The antibody Fv studied here covers a patch of strands, loops and adjoining helix on a TlpA family protein disulfide reductase from Pseudomonadota. The patch combines exposed backbone, available for hydrogen bonding, with several acidic side chains and a largely nonpolar loop. All structures and binding effects described here are computed rather than measured, and they may be mistaken.

Target sequence: MFLCRRAAVAVFWCLSATASVTFAAEQALKPVGDEWVEEVSFSLDNLSGEKRALEDFAGKVLLVNFWATWCRPCVKELPSIEEVKARLGSDVFDVVAINVGEDSSQIEEFLSKRLGGPLALEVLLDENLVAAKSWKVRAVPTTYIVDKKGKIKFVATGEADFSHEDVVKTIQSLIVID

Starting Fv: VH: QVQLQESGPGLVKPSETLSLTCTVSGFSLSNYANHWVRQAPGKGLEWLGVITSSGKTYYNTPFTSRLTISVDTSKNQFSLKLSSVTAADTAVYYCARLKDGYFDHWGQGTLVTVSS VL: EIVLTQSPDFQSVTPKEKVTITCRASQSRVYYLHWYQQKPDQSPKLLIKHITTLDSGIPSRFSGSGSGTDFTLTINSLEAEDAATYYCQQQFGGLSTFGQGTKLEIK

Residues are numbered sequentially along each chain, not by an antibody scheme. The prefixes H: and L: mark the binder's heavy and light chains, and residues without a prefix belong to the target.

In the starting complex, the heavy chain grips the segment from Asp45 to Arg52. H:Ser53 and H:Ser54 hydrogen-bond to Asp45, while the backbones of H:Ser53 and H:Asn31 pair with those of Gly49 and Lys51, respectively. Salt bridges join H:Asp100 to Arg52 and H:Lys56 to Glu127. In the light chain, L:Tyr31 rests on Pro118, Leu119 and Ala120, and CDR-L3 lies against Leu47, Ser48 and the helical residue Glu108. Each mutant is compared with the baseline, the best design up to that point.

The first mutation, L:G94K in CDR-L3, is predicted to make the Fv bind far better. Glycine offers only backbone hydrogen bonds, to Leu47 and Glu108. Lysine keeps the backbone bond to Glu108 and adds a salt bridge with it, along with a hydrogen bond to Ser104 and packing against Ser48. A long, positive side chain appears to suit this polar, acidic face of the helix, enough to outweigh the loss of the Leu47 bond and of the contacts that H:Leu98 and H:Gly101 make with Glu50. This mutant becomes the baseline.

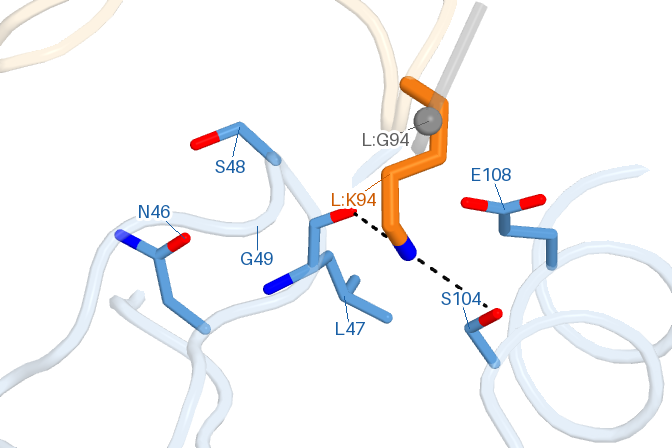
L:G94K is shown near Leu47, Ser48, Ser104 and Glu108, with the old side chain gray, the new one orange and target residues blue. Throughout, dashed lines are the polar contacts of just the one model drawn; the text follows the consensus of the predictions, so the two can differ.

Next door, L:G93Q gives a mutant that is predicted to bind worse. L:Gly93 only grazes Leu47, Ser48 and Glu108, whereas glutamine presses against Leu47 and Glu108 and makes a backbone hydrogen bond to Ser48. However, L:Phe92 comes away from Leu111, L:Lys94 loses its backbone bond to Glu108, and H:Ser53 no longer rests on Lys51. The added bulk probably disturbs how the loop sits, and glycine stays.

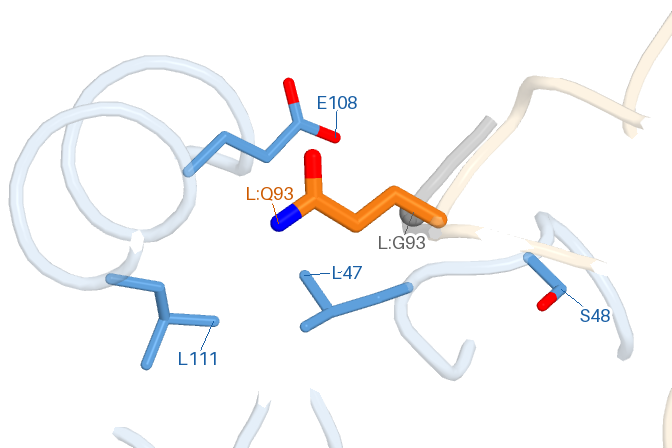
L:G93Q is shown with Leu47, Ser48, Glu108 and Leu111.

With H:S54P in CDR-H2, predicted binding is about the same. Proline replaces the serine's hydrogen bond to Asp45 with simple packing, and the salt bridge between H:Lys56 and Glu127 disappears. The result suggests that neither polar contact is essential here. The mutation is not carried forward.

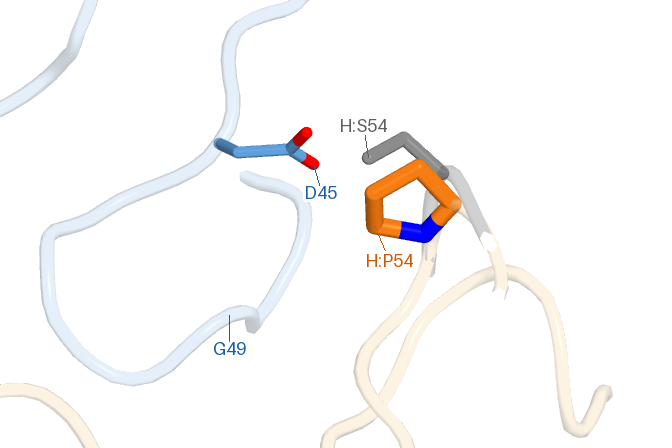
H:S54P is shown beside Asp45 and Gly49.

The L:G93L mutant is predicted to bind worse. Like glutamine, leucine turns the glancing contacts of glycine into packing on Leu47 and Glu108 and a backbone bond to Ser48. This time the losses appear in CDR-L1, where L:Arg29 gives up its baseline salt bridge with Glu82, its packing on Gly117 and its hydrogen bond to the Pro118 backbone. Since a polar and a nonpolar replacement fare alike, size is the likelier problem. The baseline is unchanged.

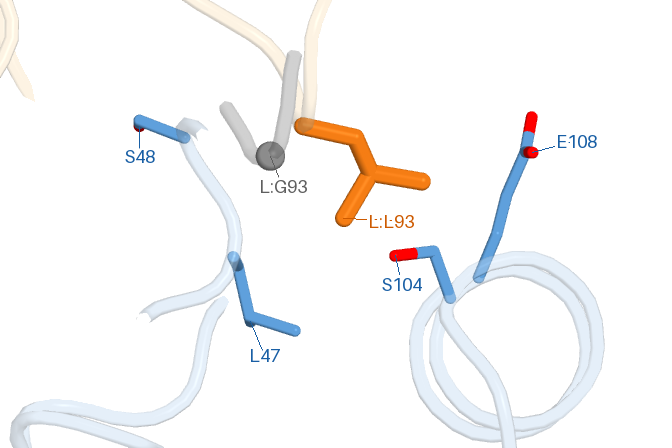
L:G93L is shown among Leu47, Ser48, Ser104 and Glu108.

In CDR-H1, H:N31L makes no appreciable difference to predicted binding. Asparagine and leucine form the same backbone-to-backbone hydrogen bond with Lys51, an interaction that needs no particular side chain. Leucine also leans on Lys51, apparently to little benefit, so asparagine is retained.

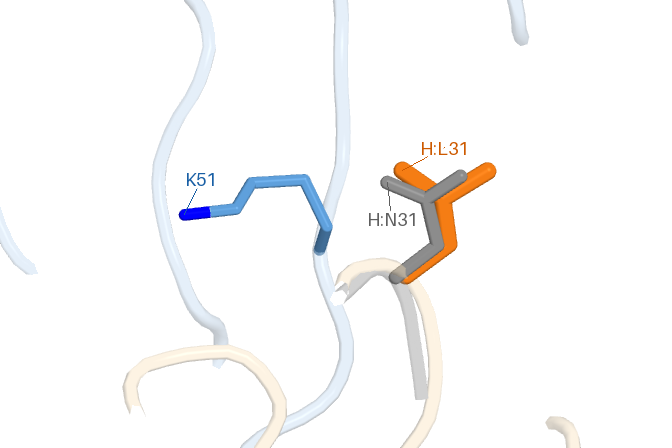
H:N31L is shown next to Lys51.

Better binding is predicted for L:F92R in CDR-L3. In the baseline, the phenylalanine lies against Leu111, Gly117 and Pro118. Arginine keeps only the Pro118 contact, and L:Lys94 loses both its backbone bond and its salt bridge to Glu108. The contacts therefore do not explain the gain. An extra positive charge may be favorable near an acidic surface, although the new arginine forms no salt bridge. L:F92R joins L:G94K in the baseline.

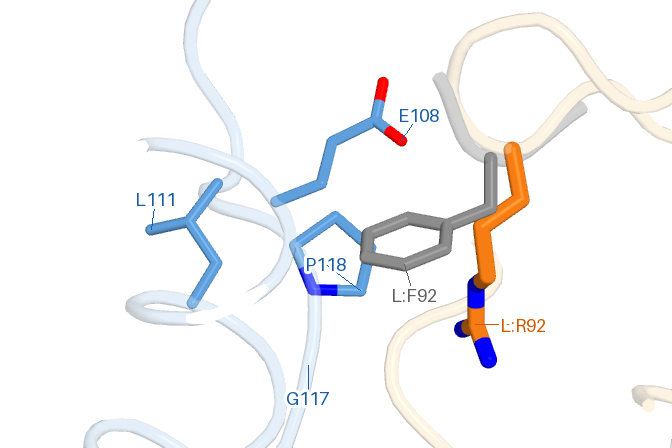
L:F92R is shown with Glu108, Leu111, Gly117 and Pro118.

On this background, the L:G93A mutant is predicted to bind about as well as the baseline. Its methyl group settles against Leu47 and Glu108, which glycine scarcely reaches, and L:Lys94 recovers its salt bridge with Glu108. There seems to be room for a very small side chain but no clear advantage in having one, and alanine is not adopted.

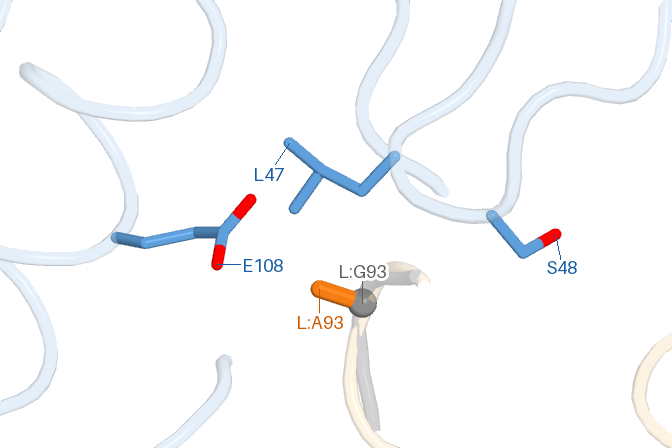
L:G93A is shown beside Leu47, Ser48 and Glu108.

L:Y32F, in CDR-L1, leaves predicted binding essentially unchanged. The tyrosine only brushes Lys85, and without the hydroxyl the ring has no persistent target contact. Elsewhere, H:Leu98 and H:Gly101 regain their contacts with Glu50, with no evident net benefit. The hydroxyl appears to matter little at this edge of the interface, and the baseline keeps tyrosine.

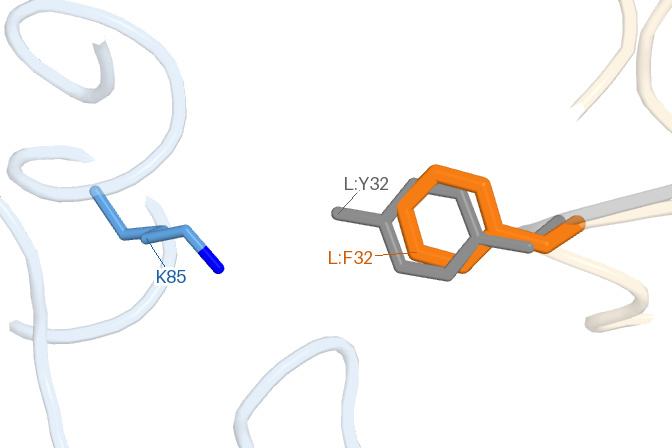
L:Y32F is shown with Lys85.

The L:G93R mutant is predicted to bind far worse. Where glycine makes only faint contact, arginine packs against Glu108 and forms a salt bridge with it, and H:Lys99 gains a backbone bond to Glu50. Meanwhile, L:Arg29 leaves Gly117 and Pro118 and hydrogen-bonds to Ser112 instead. Taken with glutamine, leucine and alanine, this suggests that a side chain much larger than a methyl group makes its own contacts at the expense of its neighbors. Even a complementary charge does not compensate, and the mutation is dropped.

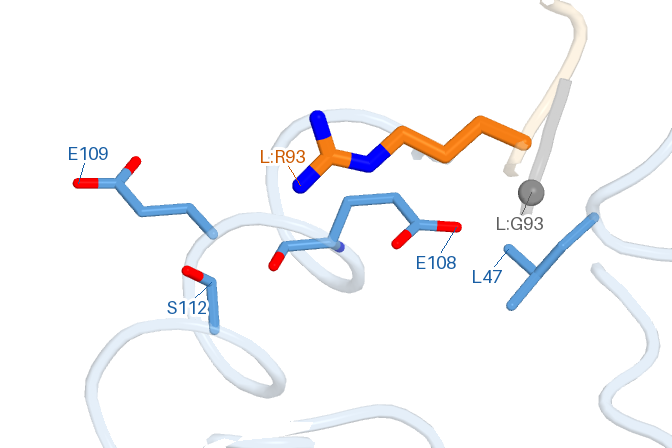
L:G93R is shown with Leu47, Glu108, Glu109 and Ser112.

In CDR-H3, H:G101Y yields a mutant that is predicted to bind better. The glycine has only a marginal contact with Glu50. Tyrosine lies against Ser48 and Glu122 and hydrogen-bonds to Asn46 and Glu122. In addition, H:Tyr32 now rests on Glu50, and the backbone of L:Lys94 pairs with that of Leu47. This glycine seems to border usable space, which a ring with a polar tip can fill while the surrounding contacts hold. H:G101Y is added to the baseline.

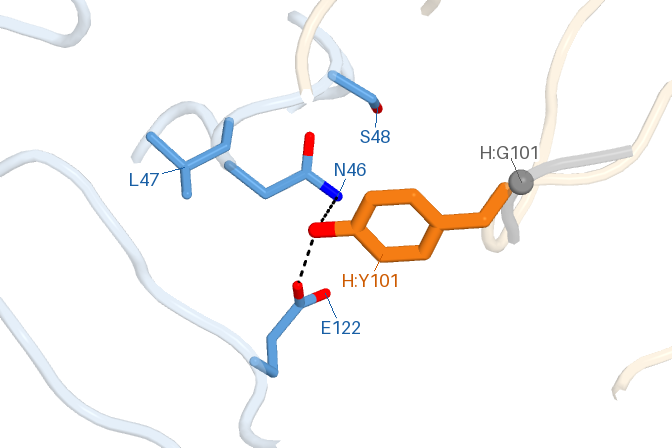
H:G101Y is shown among Asn46, Leu47, Ser48 and Glu122.

The prediction for H:A33S in CDR-H1 is about the same binding as before. Both alanine and serine sit against Gly49, and serine adds a hydrogen bond to the Ser48 backbone. A hydroxyl must give up bonds to water when it enters an interface, which may cancel the benefit. Alanine remains.

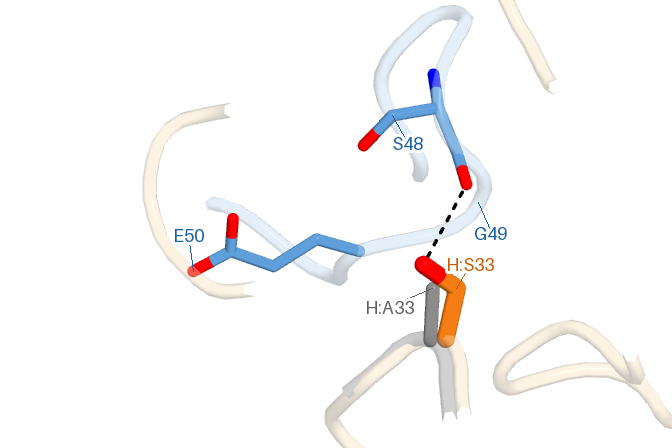
H:A33S is shown near Ser48, Gly49 and Glu50.

With L:R29T in CDR-L1, the Fv is predicted to bind worse. Arginine forms a salt bridge with Glu82, lies along Leu115 and Gly117, and hydrogen-bonds to the Pro118 backbone. The short, neutral threonine does none of this and merely skims Ser112. The effect extends to the heavy chain, where H:Tyr101 loses its hold on Asn46 and Glu122, and a new backbone bond from L:Gly93 to Glu108 does not make up the difference. Both the reach and the charge of arginine probably matter, and it is kept.

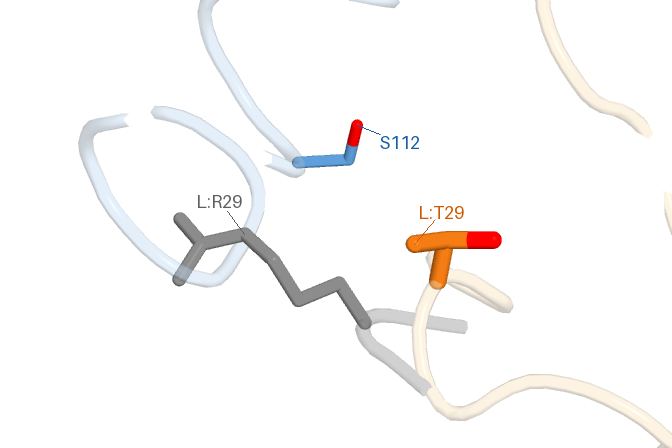
L:R29T is shown near Ser112, with the old binder laid onto the new pose.

The H:Y58T mutant is predicted to bind neither better nor worse. This CDR-H2 tyrosine hydrogen-bonds to Ser104 in the starting complex but hardly meets it in the current baseline, and threonine makes no lasting target contact. L:Lys94 also loses its packing on Leu47 and its side-chain bond to that residue's backbone, at no apparent cost. The ring seems dispensable, but replacing it gains nothing, so the baseline stands.

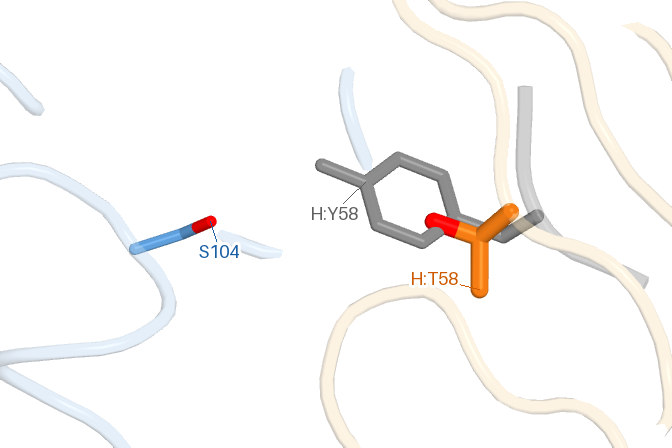
H:Y58T is shown with Ser104.

Worse binding is predicted for H:S53M, also in CDR-H2. Serine hydrogen-bonds to Asp45 and engages the Gly49 backbone through both its hydroxyl and its own backbone. Methionine loses all of these bonds and rests on Lys51 instead. The packing of H:Thr52 on Gly49, the salt bridge from H:Lys56 to Glu127 and the backbone pairing of L:Lys94 with Leu47 vanish as well. A small polar residue probably allows a close approach that the longer, nonpolar methionine prevents. Serine is retained.

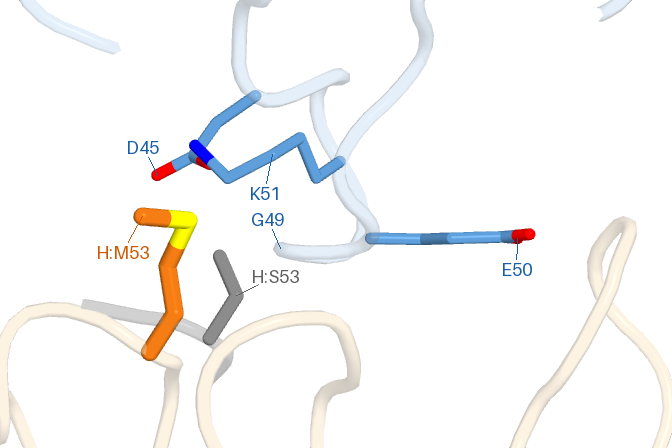
H:S53M is shown with Asp45, Gly49, Glu50 and Lys51.

The best design in the series carries L:G94K, L:F92R and H:G101Y. It is predicted to bind far better than the starting Fv, and its interface is modelled with confidence.

Final Fv: VH: QVQLQESGPGLVKPSETLSLTCTVSGFSLSNYANHWVRQAPGKGLEWLGVITSSGKTYYNTPFTSRLTISVDTSKNQFSLKLSSVTAADTAVYYCARLKDYYFDHWGQGTLVTVSS VL: EIVLTQSPDFQSVTPKEKVTITCRASQSRVYYLHWYQQKPDQSPKLLIKHITTLDSGIPSRFSGSGSGTDFTLTINSLEAEDAATYYCQQQRGKLSTFGQGTKLEIK

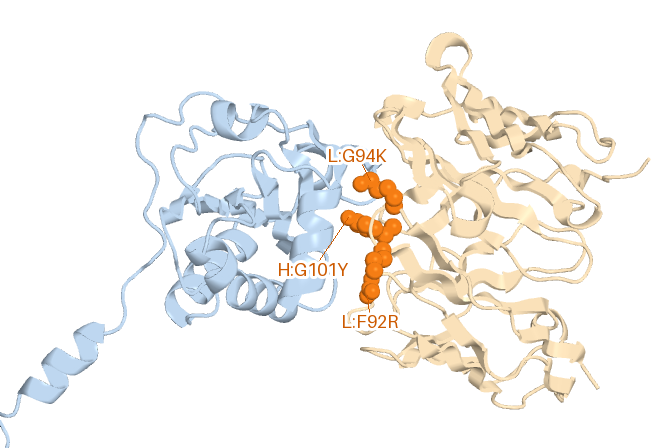
The whole final complex is shown with the target pale blue, the binder pale orange and the side chains that differ from the start as orange spheres.

Against this target, the predictions favor a binder that hydrogen-bonds closely along the segment from Asp45 to Arg52. That calls for a small hydroxyl side chain at H:53, facing Asp45 and Gly49, and an aromatic ring with a polar tip at H:101, reaching Asn46, Ser48 and Glu122. The backbone of H:Asn31, the salt bridges of H:Asp100 and H:Lys56, and the packing of L:Tyr31 surround these contacts. In the light chain, the predictions favor long, positive side chains: lysine at L:94 beside Leu47, Ser48 and Ser104, arginine at L:29 spanning Glu82 and the loop around Pro118, and, for less clear reasons, arginine at L:92.

The substitutions tried at H:31, H:33, H:54, H:58 and L:32 change predicted binding little. The changes to avoid are a short, neutral residue at L:29, a long, nonpolar one at H:53, and a bulky one of any polarity at L:93. There the predictions favor glycine or alanine, since each larger residue tried gains contacts of its own while the binder loses others nearby.